Side-chain swaps in a minibinder against a DUF1249 protein

The site on this DUF1249 domain-containing protein, from a marine sediment metagenome, poses a mixed chemical problem. A binder must accommodate a stretch rich in positive charge, the exposed backbone of a strand, and nearby aromatic and methionine side chains.

Target sequence: MIYETNYKKIMNLIPDLASFKIEDNRRSHLGGGYLDLCIDMVEITENHIMFALSQYYDNGNRDVDMIIKVYPSSKMAEVMAFQGVGHSPFQQVYFENEEGQKMVRSKLKKELNSYLRTWLMILKKQGHTLKEKAI

The starting design is an acidic, 73-residue minibinder: MKYTIEAEEIDDDGEEYLELVAVDEDGNKYFVDESDLADALNVGVWDDDDDDTIVNYSEVIGRTVDLPAELLR

Structure prediction before any mutation:
């Protein structure tokens, strides 16, 4: 399952994710022309951890920003939202209609979760880690 | 084969879910994509601007549908 695969890849990148607090953020900097990788917490509950995973060019401009929701008890992860380079539109996978019913952009859901899997593979190959360094 | 569509709960209150499941007459559960269900049930709304099918979960959950095995995981 892609959601379980993405969870495992996220935990490889951020092994101590469960110990994050809402104000936490981290940065992985490799140099050598690689983009910086950043994590920023969005929401932490007993049932899930939601965070932003993003990359930045040397000039400080954002390359990509993805909102990811992790379910530790189920060992699954899913993409909630995505924003591409520059001033690209913010895309949400789920939304509510006027009657409060939950809606899904079915193609976007599949594409973004597949994108995340590929992205996490690339980040690992480049040598990125968001593991807490020894205090 | 005929399946009943249920939501797989991933938290305590059942409002948050990653995937829909097709349940056969024996109670076996298989994962199925929302887009495949929309096609099989002839539901969902095409969004020309985004080239996407928008699926309302309330139109899918609880329905009975025939699905080919290649769509099930």
């Amino acid at each position: 399952m892609i959601y379980e695969t993405n969870y495992k890849k996220i935990m490889n990148l951020i092994p101590d994710l469960a110990s994050f607090k809402i104000e936490d953020n981290r940065r992985s900097h490799l140099g050598g022309g690689y983009l910086d990788l950043c994590i920023d917490m969005v929401e932490i509950t007993e049932n899930h951890i939601m965070f932003a995973l993003s990359q930045y060019y040397d000039n400080g401009n954002r390359d990509v920003d993805m909102i990811i929701k992790v379910y530790p008890s189920s060992k699954m992860a899913e993409v909630m939202a995505f924003q591409g380079v520059g001033h690209s539109p913010f895309q949400q996978v789920y939304f509510e209609n006027e009657e409060g019913q939950k809606m899904v952009r079915s193609k976007l859901k599949k594409e973004l979760n597949s994108y995340l899997r590929t992205w996490l593979m690339i980040l690992k190959k480049q040598g990125h880690t968001l593991k807490e360094k020894a205090i | 084969m005929k399946y009943t569509i249920e939501a797989e709960e991933i938290d305590d209150d059942g409002e948050e879910y990653l995937e829909l499941v097709a349940v056969d007459e024996d109670g076996n559960k298989y994962f199925v994509d929302e887009s495949d269900l929309a096609d099989a049930l002839n539901v969902g709304v095409w969004d020309d601007d985004d080239d996407d099918t928008i699926v309302n979960y309330s139109e899918v959950i609880g329905r009975t549908v025939d699905l080919p095995a290649e769509l099930l995981r």

All structures and effects described here are computed predictions, not measurements.

Trial 1. Think of E34L as a neutral swap for predicted binding. In the binder's first helix, E34 lies against target V104 and forms a salt bridge with K109. Leucine keeps the V104 contact and trades K109 for S106. A new salt bridge from binder D50 to target R105 may offset the lost one. The starting design stays.

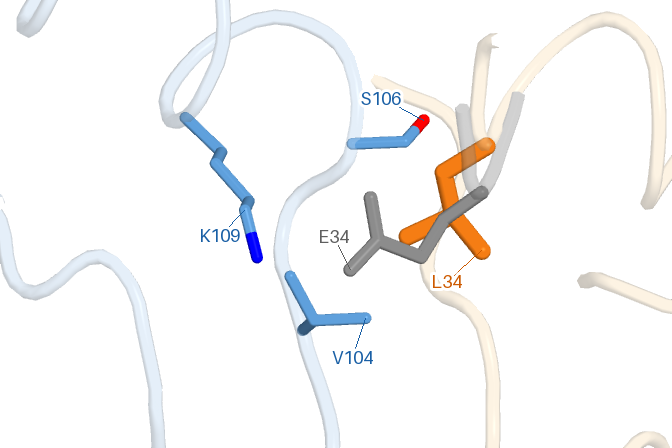
E34L beside target V104, S106 and K109, with the old side chain gray, the new one orange and target residues blue. In every panel, a dashed line is a polar contact in that particular model; a bond that most other predictions lack is treated as absent in the text.

Trial 2. The N56I swap severely compromises predicted affinity. N56, on the binder strand that pairs with the target's backbone, hydrogen-bonds to target Q101 and touches M103. Isoleucine has no amide to make that bond, a plausible cause, although the variant cannot be placed reliably on the target. It is dropped.

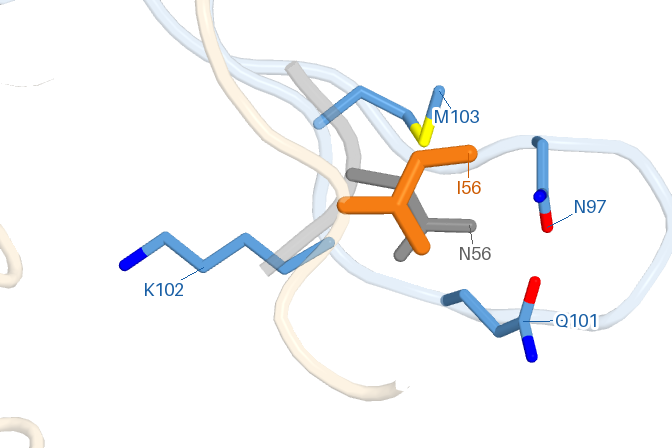
N56I overlaid on the earlier design's pose, near target Q101 and M103.

Trial 3. With D12N and L18W, modelled binding comes out about equal to the best design so far, and neither is kept. Binder loop residue 12 gains a hydrogen bond to target N47. On the second strand, tryptophan gives up leucine's contacts with target Y3, M76 and E78 and its backbone bond to K109, and only grazes K102. Gains and losses may cancel.

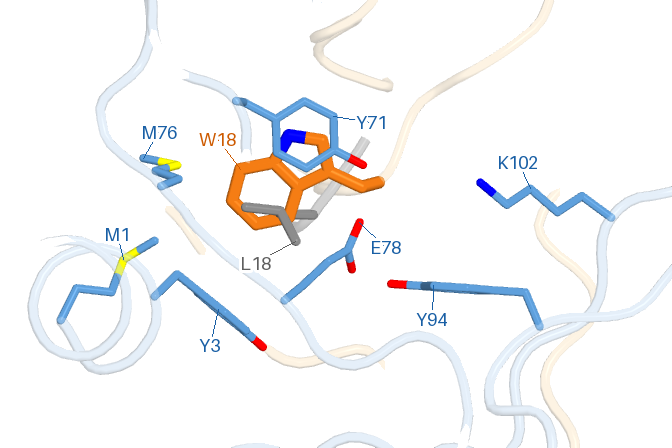
L18W among target Y3, M76, E78 and K102.

Trial 4. Think of F31V with Y57F as leaving predicted binding about level. Valine, on the binder's third strand, nearly loses contact with target M1. In the loop, F57 still meets target Y94, K102 and V104 and keeps the backbone bond to K102, suggesting that the ring suffices here without its hydroxyl. Neither swap is adopted.

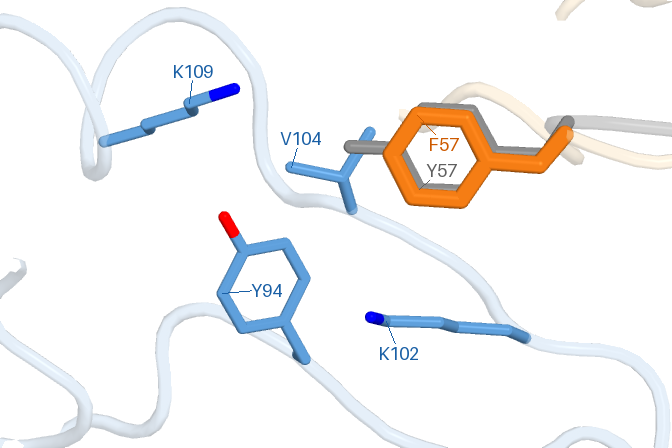
Y57F with target Y94, K102, V104 and K109.

Trial 5. The I10V swap greatly boosts predicted affinity and is carried forward. This binder loop residue still rests against target Y71, and its backbone now hydrogen-bonds to S74. Binder D13 also bonds to target N47 and binder E16 reaches Y71, although binder E19 loses its salt bridge to target K109. The smaller side chain may let the loop settle closer.

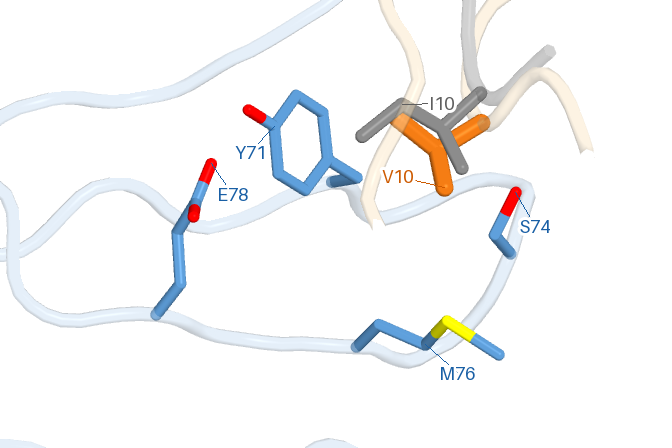
I10V near target Y71, S74 and M76.

Trial 6. With I54Y, computed binding comes out weaker than for the best design so far. On the pairing strand, I54 sits among target F95, M103 and R105. Tyrosine loses M103, perhaps because a flat ring fits differently from a branched chain. Despite a new salt bridge from binder D51 to target K107, the variant is dropped.

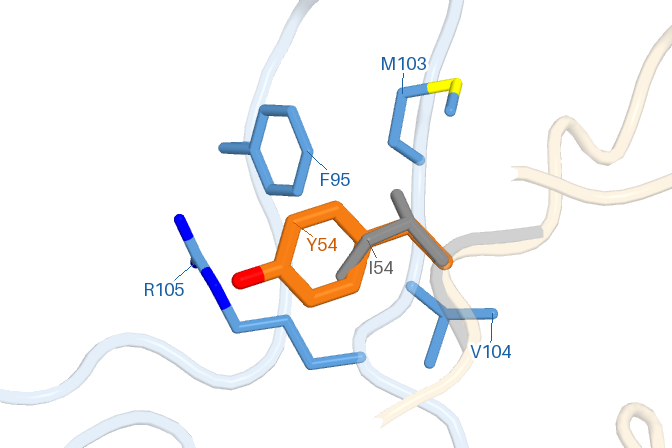
I54Y beside target F95, M103 and R105.

Trial 7. Think of L18I with I54Y as a large downgrade to predicted binding. Y54 again misses target M103, while I18 leaves the patch formed by target Y3, M76 and E78. The fall exceeds that for I54Y alone, implicating L18I, although tryptophan leaves the same patch in trial 3 without a net penalty.

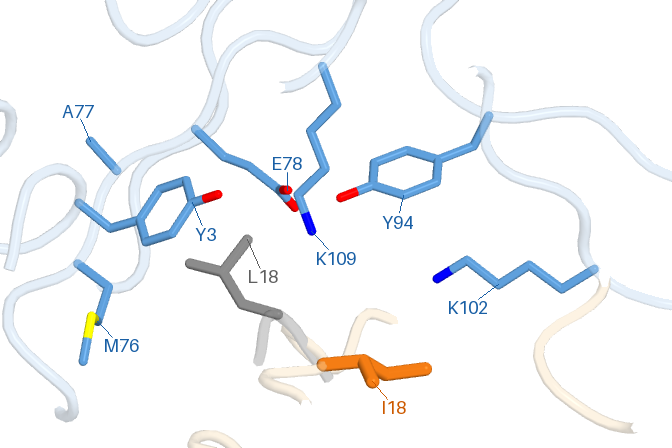
L18I with target Y3, M76, E78, K102 and K109.

Trial 8. The E9P and D50E swaps together boost expected affinity, and both are carried forward. Position 9, on the binder's first strand, has no lasting target contact before or after. In a loop, the longer E50 lies along target R105 and forms a salt bridge, while binder V10, D11 and E16 gain contacts with target M76, N47 and H48, respectively. Glutamate's reach and proline's rigidity could each contribute.

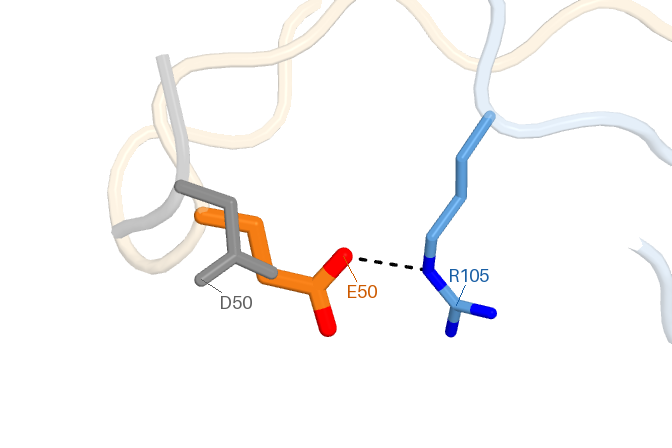
D50E next to target R105.

Trial 9. With I54Y on this updated design, predicted binding comes out about equal to the best design so far. Tyrosine again loses target M103, and binder E50 loses R105, but binder D51 and D52 gain hydrogen bonds to target K107 and S106. The cost of tyrosine seems to depend on its surroundings. I54 stays.

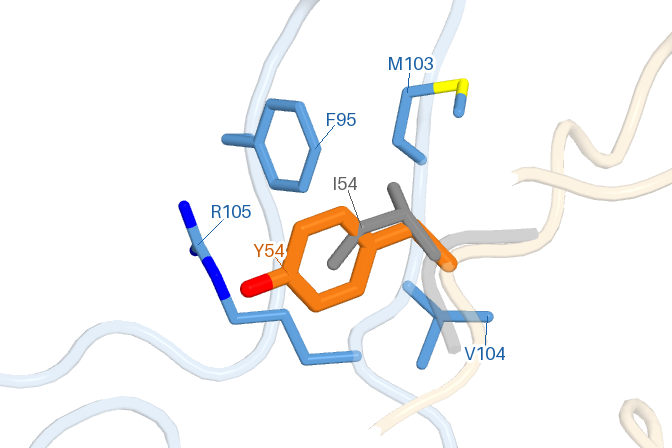
I54Y among target F95, M103, V104 and R105.

Trial 10. Think of F31D with I54Y as a major setback for modelled binding. Y54 keeps target F95 and R105, whereas D31 scarcely reaches target M1. Since I54Y alone is neutral on this design, F31D is the likely cause. Valine also loosens the M1 contact without evident harm, so the trouble may be aspartate's charge or its poor fit to a strand.

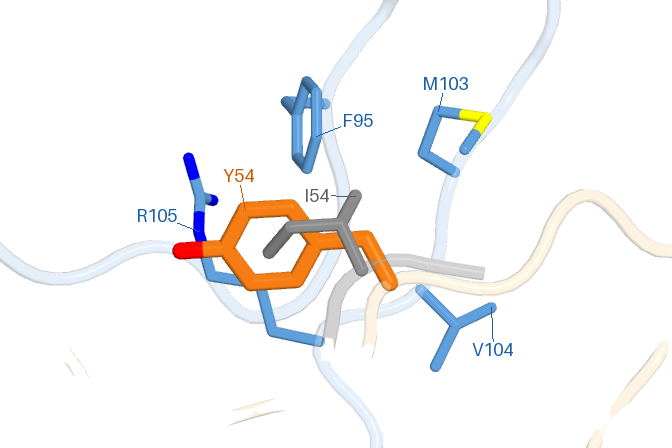
I54Y near target F95, M103 and R105.

Trial 11. The Y57E swap compromises predicted affinity. Glutamate keeps the backbone bond to target K102 and adds a salt bridge with it, but loses the contact with Y94 and the hydrogen bond to K109. Given that phenylalanine is tolerated in trial 4, the aromatic ring appears to be worth more than another charge pair.

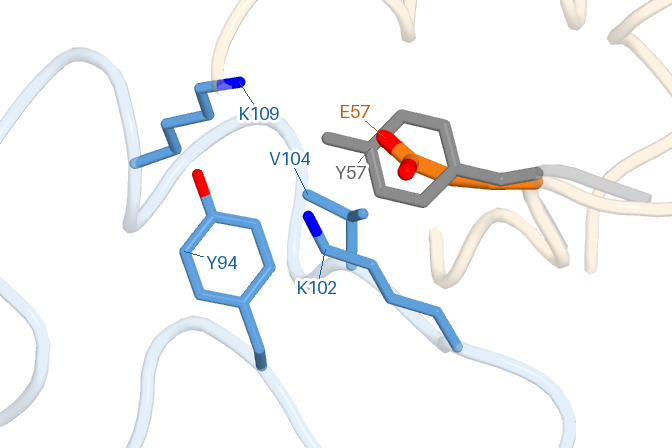
Y57E beside target Y94, K102, V104 and K109.

Trial 12. With L18I and E34L, computed binding comes out far weaker than for the best design so far. I18 retains leucine's partners and adds target Y71, while L34 loses the salt bridge to target K109. Binder V10 and D11 also lose their links to target M76 and N47. The earlier neutrality of E34L points toward L18I, but that result comes from a different background.

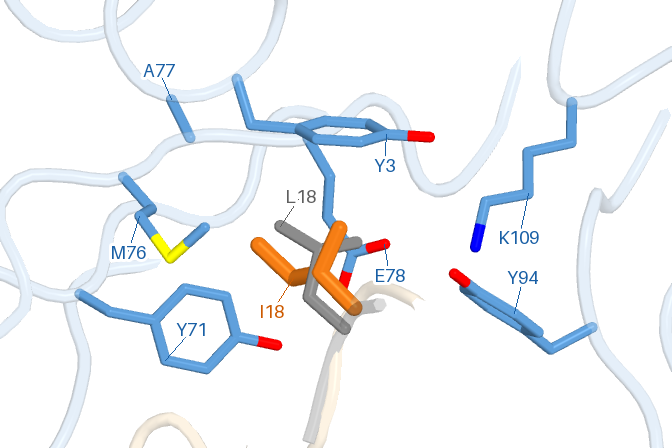
L18I among target Y3, Y71, M76 and E78.

Trial 13. Think of L18I with Y57Q as a steep downgrade to expected binding. I18 stays on its patch, but glutamine loses tyrosine's contacts with target Y94 and K109. The binder loop around V10 also sheds interactions with target M76, N47 and H48. The missing ring and the disturbed loop may both matter.

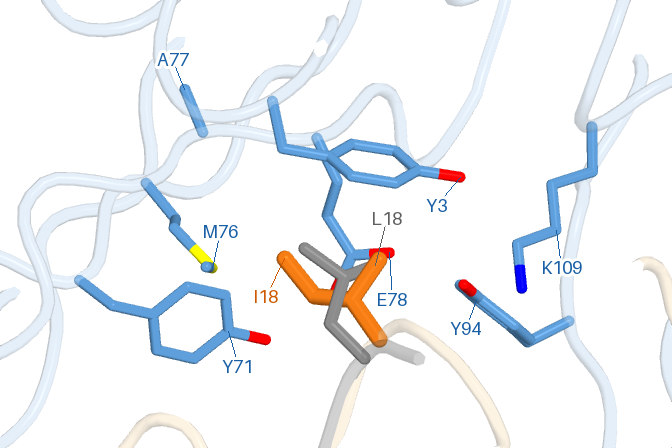
L18I with target Y3, Y71, M76, Y94 and K109.

Trial 14. The D52I swap sharply reduces predicted affinity, leaving no dependable bound arrangement. On the pairing strand, D52 hydrogen-bonds to the backbone of target S106, K107 and L108, at the start of a helix. Aspartate is well suited to capping the free amide groups there, and isoleucine's inability to do so probably explains the loss.

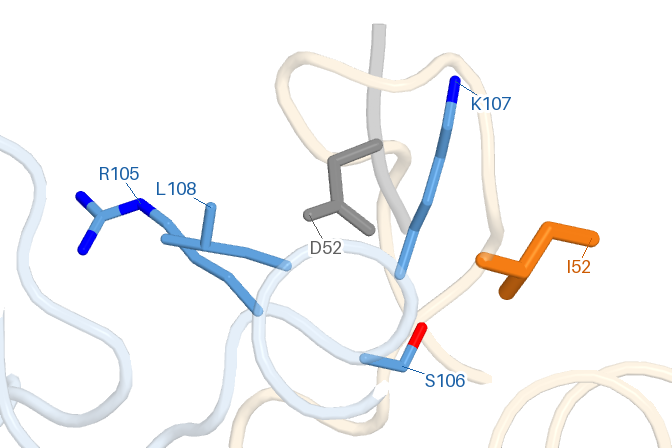
D52I overlaid on the earlier design's pose, beside target R105 through L108.

Trial 15. With L18I and F31D, modelled binding comes out much weaker than for the best design so far. I18 still meets target Y3, M76 and E78, but D31 makes no persistent contact, and binder V10 and D11 again lose links to target M76 and N47. Both swaps appear in earlier losses, and their shares cannot be separated here.

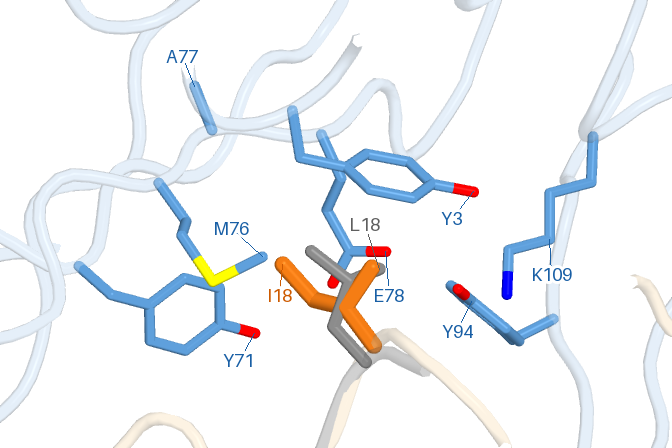
L18I near target Y3, Y71, M76 and E78.

Trial 16. Think of T53R as a downgrade to predicted binding. Both residues hold target S106 through the same backbone hydrogen bonds, so the contacts do not explain the result. Arginine may be unwelcome near so many positive charges, or threonine may better support the pairing strand.

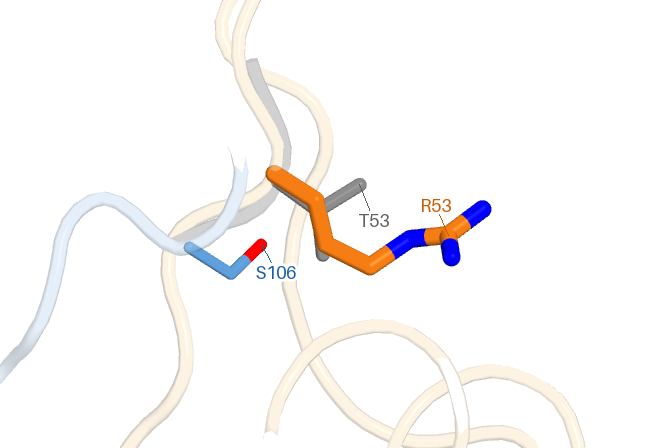
T53R next to target S106.

Trial 17. The E19L swap heavily compromises computed affinity. On the second strand, leucine keeps glutamate's contacts with target M1 and Y3 and adds M76. Meanwhile, binder V10 loses M76 and binder E16 loses target Y71. The added nonpolar contact may come at the loop's expense, and removing a negative charge may also weaken attraction to this basic site.

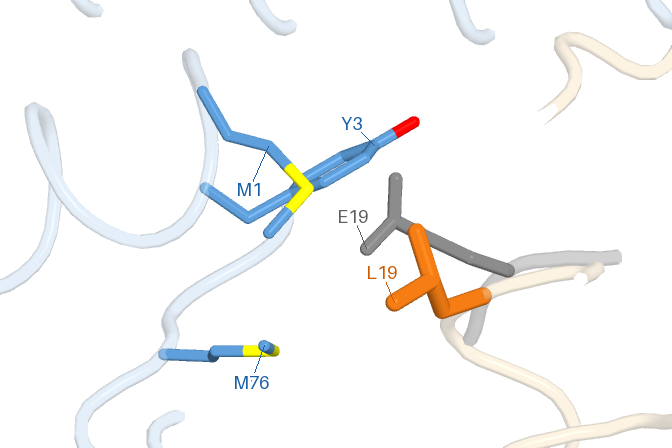
E19L with target M1, Y3 and M76.

Trial 18. With S35A and I54Y, predicted binding comes out far weaker than for the best design so far. In the binder's first helix, S35 only brushes target S106 and K110, and alanine brushes S106 alone. Y54 loses target M103, and binder V10, E34 and E50 lose packing contacts. Trial 9 implicates S35A, at least alongside tyrosine, although serine's faint contacts do not explain so large a fall.

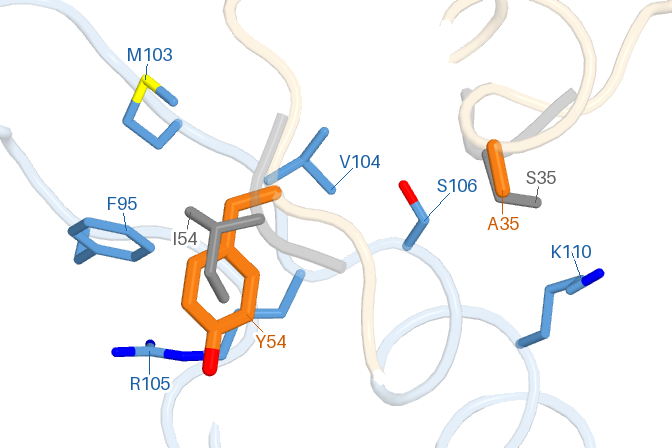
I54Y and S35A with target F95, M103, R105, S106 and K110.

The best design overall comes from trial 8. It carries E9P, I10V and D50E and is predicted to bind far better than the starting design.

Final sequence: MKYTIEAEPVDDDGEEYLELVAVDEDGNKYFVDESDLADALNVGVWDDDEDDTIVNYSEVIGRTVDLPAELLR

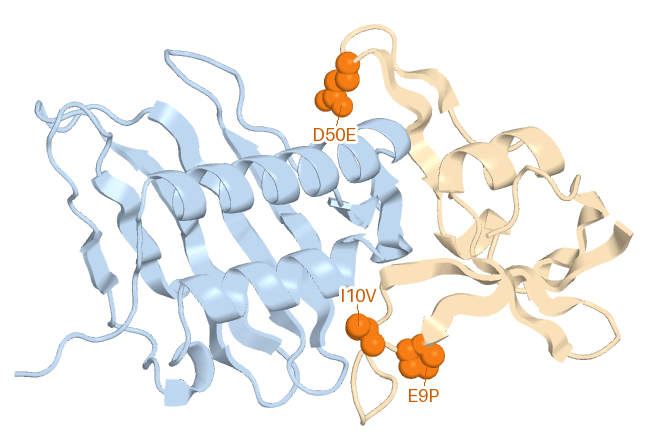
The final complex, with the target pale blue, the binder pale orange and the side chains changed by E9P, I10V and D50E as orange spheres.

The predictions favor a binder whose T53, V55 and Y57 pair through their backbones with target S106, V104 and K102. Along this segment they favor a capping aspartate at 52, threonine over arginine at 53, a hydrogen-bonding asparagine at 56 and an aromatic ring at 57. Isoleucine is the safer choice at 54. Glutamate at 50 reaches target R105, though its benefit is seen only together with P9.

On the other side of the interface, the predictions favor a small valine at binder position 10, with its loop close to target N47, Y71, S74 and M76, supported by leucine at 18, glutamate at 19 and a nonpolar residue at 31. They argue against hydrophobic replacements for binder E19, D52 or N56 and, on the evidence of paired swaps, against L18I, F31D and S35A. Although the site is basic, added negative charge is not favored where it displaces an aromatic contact.